User: The target is an archaeal acylphosphatase: MQETMECLNARFFGKVQGIGFRGFAMQNALKLGLKGWVKNCEDGSVELEAFGKKEALEKLLKEVQEGFAARIEQVEKEFSKKQCAYSSFSIRF
The starting design is a 67-residue minibinder: DLSSEEMLERMKKMSKRLKKEKGVDFSEFFKELEEKYKNLSKEERIVAAFDAFQDFVLQKFGINLLQ

Predicted starting complex, target first:
């Protein structure tokens, strides 16, 4: 039975696909001990779901926004508490 | 979902094909990715490289490695 933990759901709009966004997000999430996924969406946005300590989630969000500030036009984000079904962080293709 | 072994095989096969057919050498491309992701596990580096390679060949040649 999985325990509940802090969850970040975020979606990044702009010219964000095809520029290494998912690889950067994965690298930082793994470094921070976070679990979840990042994917390209059909509408051109990039979406992620991450689980871990809130401080680490906030740092992931900060690093991604700083790393791609010139390309990100809008960010939608939500923190919640959910059961985590993931054992690591990966890219969904 | 593709396994990391499948991702690696598809990257190797396509890079070999593109070298033969288009004269494109991916040696530096992959060398730069290995350095960029040197702190990841081998499996994680394969996933990150596949992500970058898939984006590149899709944009440059219209090739979808996920098919």
């Amino acid at each position: 039975m999985q325990e509940t933990m802090e969850c970040l759901n975020a979606r990044f709009f702009g010219k964000v696909q095809g520029i290494g966004f998912r690889g950067f997000a994965m690298q930082n999430a793994l470094k921070l001990g976070l679990k979840g996924w990042v994917k390209n969406c059909e509408d051109g946005s990039v979406e992620l779901e991450a689980f871990g300590k809130k401080e680490a989630l906030e740092k992931l969000l900060k690093e991604v926004q700083e790393g791609f500030a010139a390309r990100i036009e809008q960010v939608e984000k939500e923190f919640s508490k959910k059961q985590c079904a993931y054992s690591s962080f990966s890219i969904r293709f | 979902d593709l396994s990391s072994e499948e991702m690696l095989e598809r990257m190797k096969k396509m890079s070999k094909r593109l070298k033969k057919e288009k004269g494109v050498d991916f040696s530096e491309f992959f060398k730069e990715l290995e350095e960029k992701y040197k702190n990841l596990s081998k499996e994680e580096r394969i996933v990150a490289a596949f992500d970058a390679f898939q984006d590149f060949v899709l944009q440059k040649f219209g090739i979808n490695l996920l098919q």
How does it sit?

Model: Every structure and binding outcome here is computed, not measured. The binder's third helix makes most of the contacts. Its Glu44 lies against target Met26 and Leu30, Val47 against target Met26, Ile91 and Phe93, and Asp51 and Asp55 form salt bridges with target Arg22. Binder Met7, Phe50 and Leu66 also gather around Phe93, the target's last residue. Binder Lys36 and Tyr37, in the second helix, and Leu40, in the following loop, meet target Gln27. Each mutant is built on and compared with the reference, meaning the best design so far.

User: Do glutamine in place of Val47 and serine in place of Asp51 leave binding intact?

Model: Yes, predicted binding is essentially untouched. Gln47 gives up valine's contacts with target Met26 and Phe93 but hydrogen-bonds to the backbone of target Ile91. Ser51 loses the salt bridge to target Arg22, making a backbone hydrogen bond instead. Gains and losses may cancel, and the reference stays.

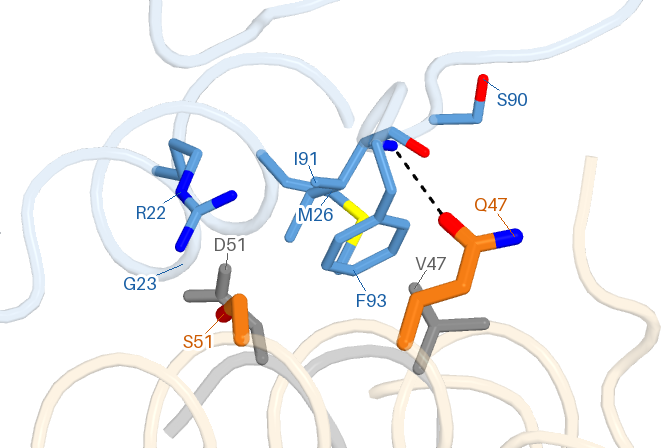
Gln47 and Ser51 near target Arg22, Met26, Ile91 and Phe93, with old side chains gray, new ones orange and target residues blue. Here and below, any dashes link polar atoms that lie close in one sampled model; the text follows the consensus of the predictions, so the two can differ.

User: Assume isoleucine in place of Met14 and serine in place of Ala52. Is binding predicted to drop?

Model: No, it's predicted to stay level. These positions, in the first and third helices, make no lasting target contact before or after, which probably explains it. Neither substitution is kept.

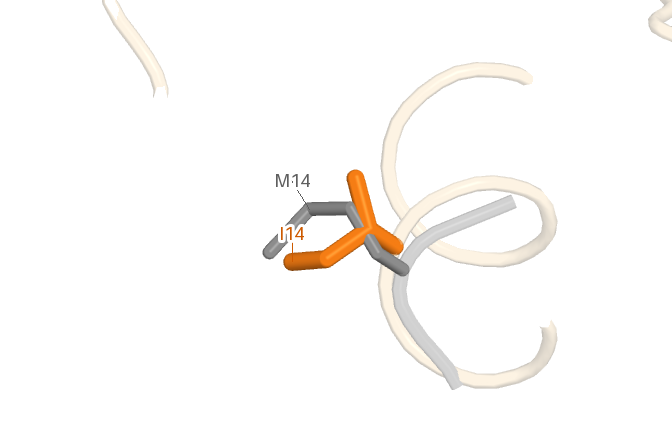
Isoleucine in place of Met14, with no target residue close enough to draw.

User: Is binding preserved, improved or reduced with glutamate in place of Lys36 and lysine in place of Glu44?

Model: Greatly reduced in the prediction, which finds no reliable placement for the binder. Lys36 had a backbone hydrogen bond with target Gln27, and Glu44 rested on target Met26 and Leu30. Neither formed a salt bridge to the target, so the contacts don't explain why reversing their charges costs so much.

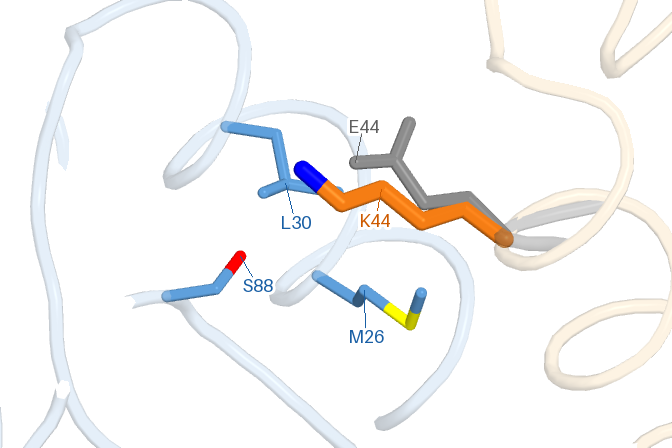
Lysine in place of Glu44, overlaid on the reference's pose near target Met26 and Leu30.

User: True or false: tyrosine in place of Lys36 with glycine in place of Leu40 makes a weaker binder.

Model: True, it is predicted to be much weaker, with no settled position on the target. Both original residues met target Gln27. Glycine removes the leucine side chain and may loosen the loop, though the bulky tyrosine could also be responsible.

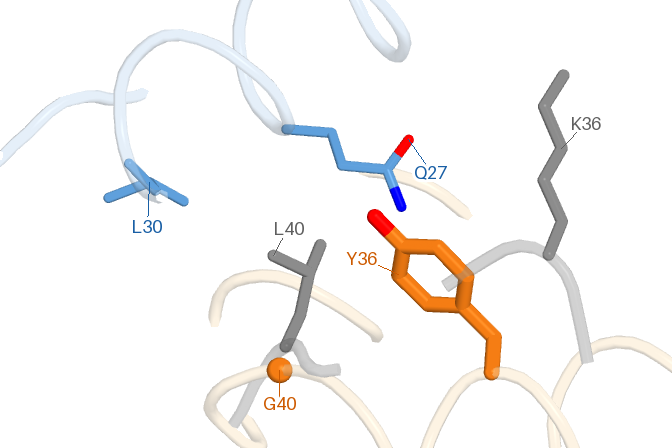
Tyr36 and Gly40, overlaid on the reference's pose near target Gln27 and Leu30.

User: Do leucine in place of Val47 and glutamine in place of Asp55 weaken or strengthen binding?

Model: They sharply weaken predicted binding, leaving the docking uncertain. Neutral glutamine cannot reproduce Asp55's salt bridge to target Arg22, and leucine may fit less well than valine among target Met26, Ile91 and Phe93. The two effects can't be separated.

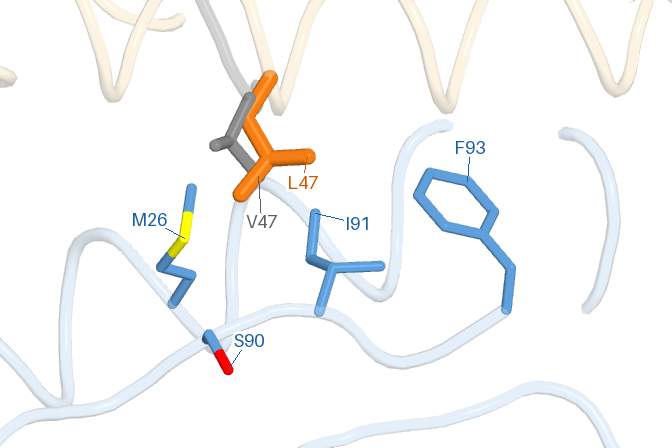
Leucine in place of Val47 near target Met26, Ile91 and Phe93.

User: Is histidine in place of Tyr37, with arginine in place of Asp51, harmful or helpful to the complex?

Model: Very harmful, according to the model, and no dependable arrangement emerges. Tyr37 covered target Gly23 and Gln27. Serine was tolerated at 51 alongside Gln47, but arginine brings bulk and positive charge beside target Arg22. Repulsion is plausible, as is poorer coverage by histidine.

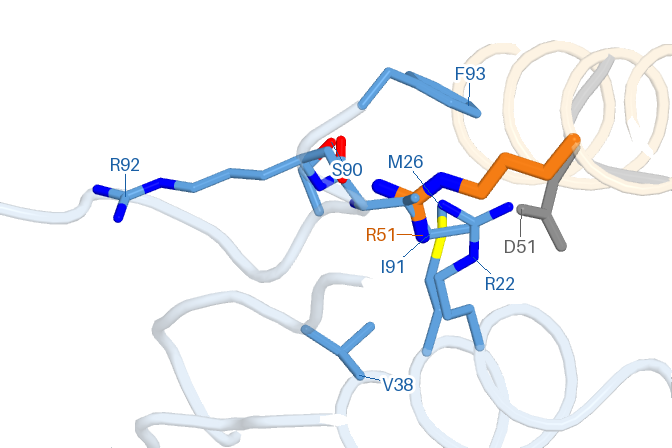
Arginine in place of Asp51, overlaid on the reference's pose near target Arg22, Ile91 and Phe93.

User: Do glutamine in place of Leu40 and phenylalanine in place of Leu66 leave binding intact?

Model: No, they badly impair predicted binding, and the binder's position becomes unclear. Leu40 lay against target Gln27, and Leu66, in the binder's tail, against target Phe93. Added polarity at the first site or added bulk at the second could spoil the fit.

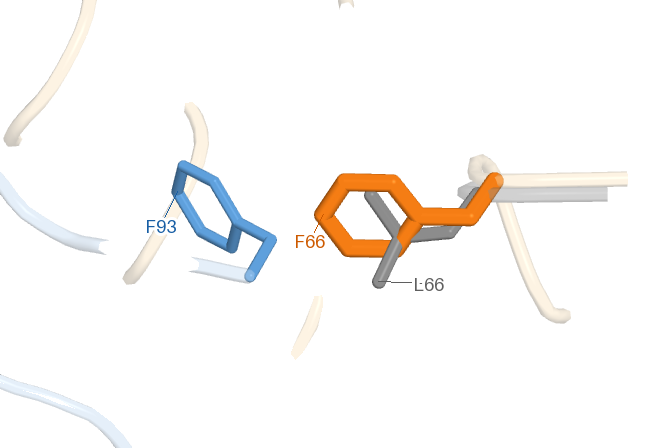
Phenylalanine in place of Leu66, overlaid on the reference's pose near target Phe93.

User: Assume serine in place of Val47 and valine in place of Phe50. Is binding predicted to drop?

Model: Yes, it's predicted to drop steeply. Ser47 loses target Met26 and only grazes Ile91 and Phe93. Val50 still meets Phe93, but with a smaller side chain. Binder Gln54 gains a hydrogen bond to target Arg22, which apparently cannot offset the thinner hydrophobic packing.

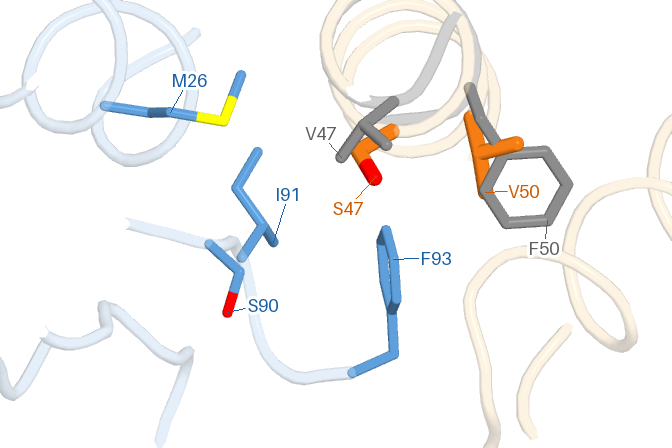
Ser47 and Val50 near target Met26, Ile91 and Phe93.

User: Is binding preserved, improved or reduced with valine in place of Leu40 and leucine in place of Phe50?

Model: Much reduced, as modelled. Val40 meets target Leu30 instead of Gln27, Leu50 still touches target Phe93, and binder Val47 loses target Met26. New hydrogen bonds to target Ser88, Arg22 and Gly20 don't rescue it. Both mutants lacking the ring at 50 fare poorly, suggesting it matters, though each carries another substitution.

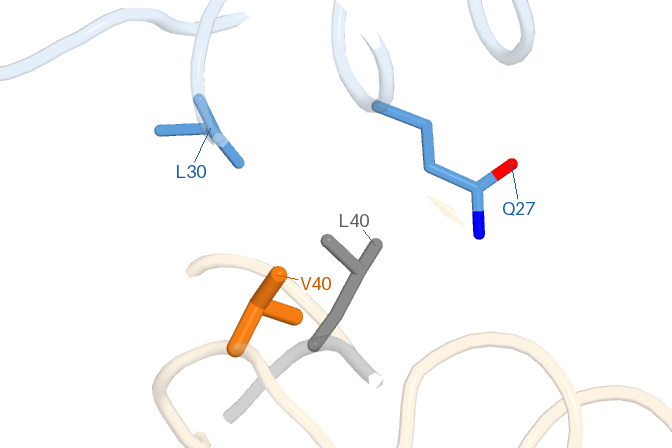
Valine in place of Leu40 near target Gln27 and Leu30.

User: True or false: leucine in place of Ala48 with serine in place of Asp51 makes a weaker binder.

Model: False, it is predicted to be stronger. Ala48, in the third helix, had no stable target contact, whereas leucine reaches target Gly23 and Met26. Glycine has no side chain, so it likely leaves room that leucine fills. Ser51 keeps target Phe93 but loses the salt bridge. Binder Asp55 gains a hydrogen bond to target Gly20's backbone, while Lys36 loses its bond to target Gln27. Leu48 is the likelier contributor, though it isn't tested alone. Both substitutions enter the reference.

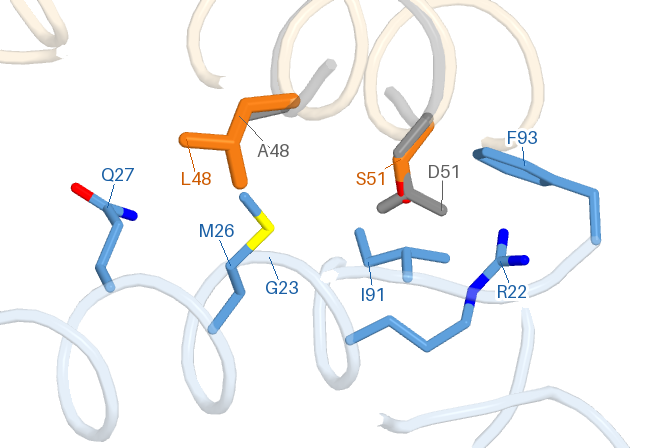
Leu48 and Ser51 near target Arg22, Gly23, Met26 and Phe93.

User: Do glutamine in place of Val47 and aspartate in place of Ser51 weaken or strengthen binding?

Model: Neither; predicted binding is steady. Gln47 again bonds to target Ile91's backbone, while Asp51 restores the salt bridge to target Arg22 and bonds to target Gly23's backbone. These additions bring no net gain, suggesting the charge at 51 is optional. The reference is unchanged.

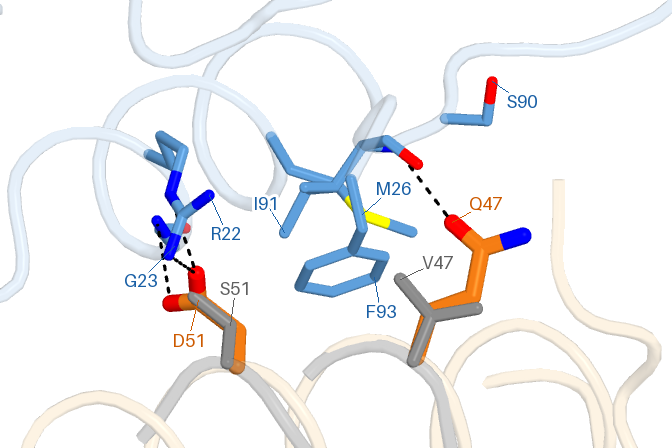
Gln47 and Asp51 near target Arg22, Gly23 and Ile91.

User: Is glycine in place of Lys36, with tryptophan in place of Phe50, harmful or helpful?

Model: It's predicted to be very harmful, yielding no convincing complex. Lys36 only brushes target Gln27 in this reference, but glycine could destabilize its helix. Tryptophan may also be too large for Phe50's place against target Phe93.

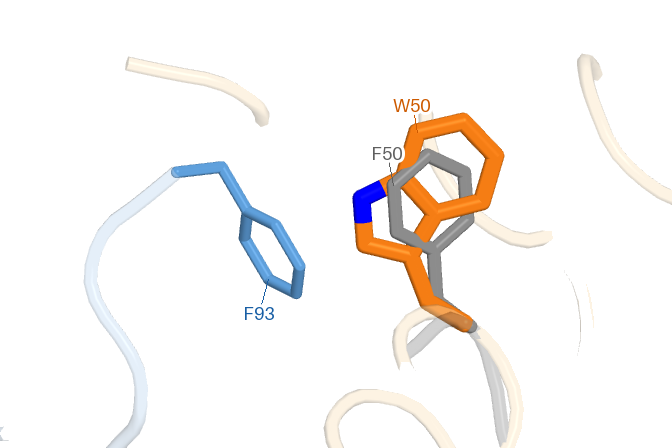
Tryptophan in place of Phe50, overlaid on the reference's pose near target Phe93.

User: Do leucine in place of Lys36 and serine in place of Gln59 leave binding intact?

Model: No, predicted binding is severely impaired and the placement is unreliable. Lys36 and Gln59, the latter in the third helix, only skim target Gln27 and Gly18 respectively, so the contacts offer little explanation.

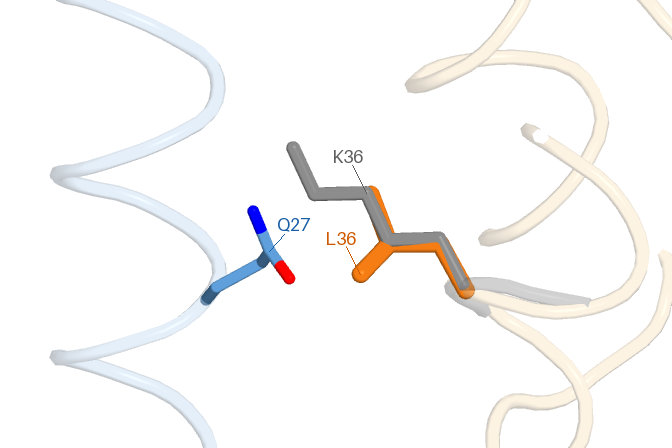
Leucine in place of Lys36, overlaid on the reference's pose near target Gln27.

User: Assume phenylalanine in place of both Val47 and Leu66. Is binding predicted to drop?

Model: Yes, it's predicted to fall a long way, with no clear binding position. Both original side chains touch target Phe93, and Val47 also fits against target Met26 and Ile91. Larger, rigid rings may overcrowd this area.

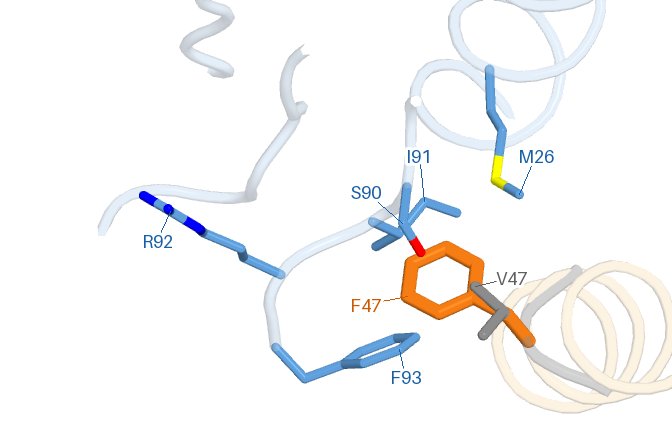
Phenylalanine in place of Val47, overlaid on the reference's pose near target Met26, Ile91 and Phe93.

User: Is binding preserved, improved or reduced with leucine in place of Met7 and glutamine in place of Val47?

Model: Improved, in the prediction. Leu7, in the first helix, retains methionine's contact with target Phe93. Gln47 leaves target Met26, lies against Ser90 and Phe93, and hydrogen-bonds to Ile91's backbone. Binder Asp1 now touches target Arg92. Earlier pairings with Gln47 were neutral, so the gain may come from Leu7 or from this combination. Both join the reference.

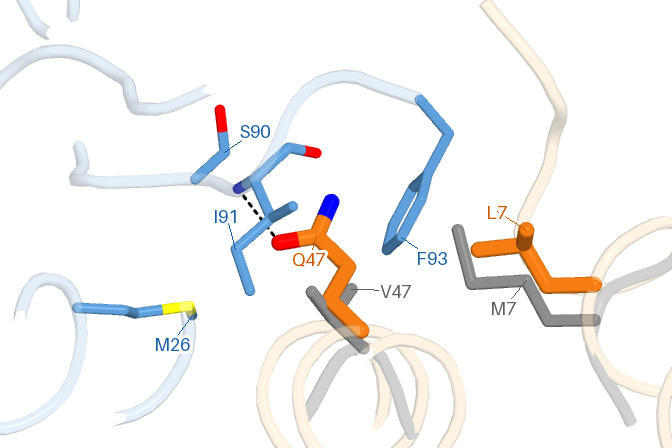
Leu7 and Gln47 near target Ser90, Ile91 and Phe93.

User: True or false: alanine in place of Ser4 with arginine in place of Leu58 makes a weaker binder.

Model: False; predicted binding barely shifts. Position 4, in the first helix, stays off the target. Arg58, in the third, adds a hydrogen bond to target Gln17 where leucine had no regular contact. A bond at the interface's edge may gain little over bonding to water. Neither is kept.

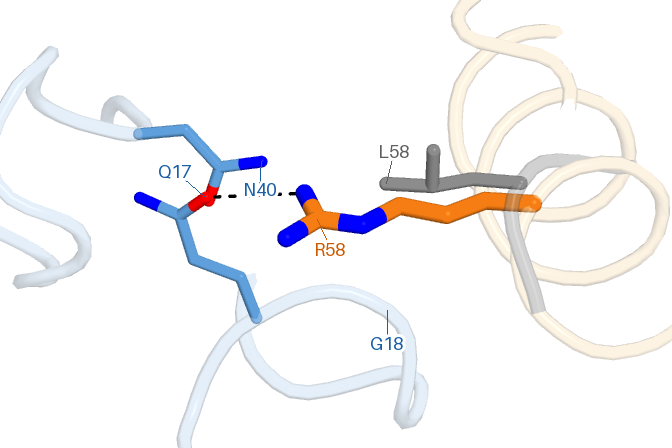
Arginine in place of Leu58 near target Gln17, Gly18 and Asn40.

User: Do tyrosine in place of Phe29 and arginine in place of Leu58 weaken or strengthen binding?

Model: Neither; it's predicted to hold steady. Position 29, in the second helix, has no lasting target contact either way. Arg58 again bonds to target Gln17, while binder Asp1 and Tyr37 lose their contacts with target Arg92 and Gln27. The reference stands.

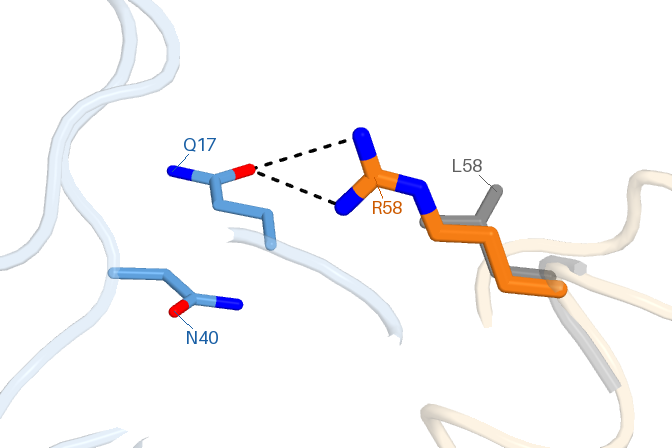
Arginine in place of Leu58 near target Gln17 and Asn40.

User: Is leucine in place of Asp55, with phenylalanine in place of Leu66, harmful or helpful?

Model: Very harmful to predicted binding. Leu55 touches target Gly18 and Ile19 but forfeits both the salt bridge to Arg22 and the hydrogen bond to Gly20's backbone. Phe66 still meets target Phe93. Losing those polar bonds is a plausible cause, but every mutant with Phe66 also fares badly, so the blame remains uncertain.

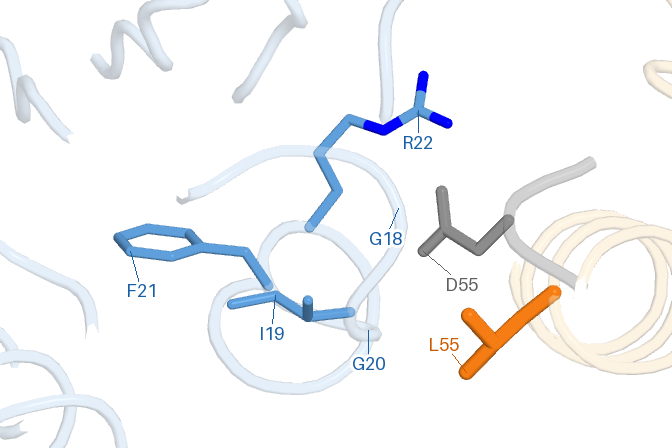
Leucine in place of Asp55 near target Gly18, Ile19, Gly20 and Arg22.

User: Which design is best overall?

Model: The one carrying Leu7, Gln47, Leu48 and Ser51: DLSSEELLERMKKMSKRLKKEKGVDFSEFFKELEEKYKNLSKEERIQLAFSAFQDFVLQKFGINLLQ
It is predicted to bind far better than the start, with a confidently modelled interface.

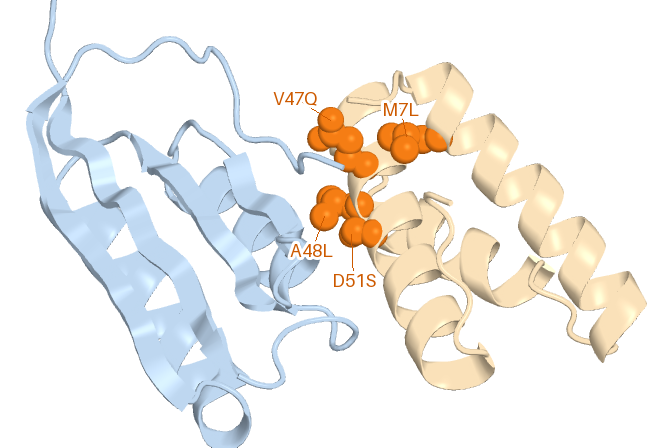
The final complex, target pale blue and binder pale orange, with side chains that differ from the start as orange spheres.

User: What does this target want from a binder?

Model: The predictions favor close hydrophobic packing around target Phe93, from binder Leu7, Phe50 and Leu66. They favor leucine at 48 over target Gly23, Met26 and Gln27, flanked by binder Tyr37, Leu40 and Glu44. Position 47 accepts valine for packing or glutamine for a hydrogen bond to target Ile91's backbone. Aspartate at 55 suits target Arg22 and Gly20's backbone, while 51 accepts serine or aspartate.

Since substitutions come in pairs, the warnings are tentative. The predictions disfavor serine, leucine or phenylalanine at 47, resizing Phe50, phenylalanine at 66, arginine at 51, removing Asp55's charge, and replacing Lys36 or Leu40. Extra hydrogen bonds at the rim appear to add little.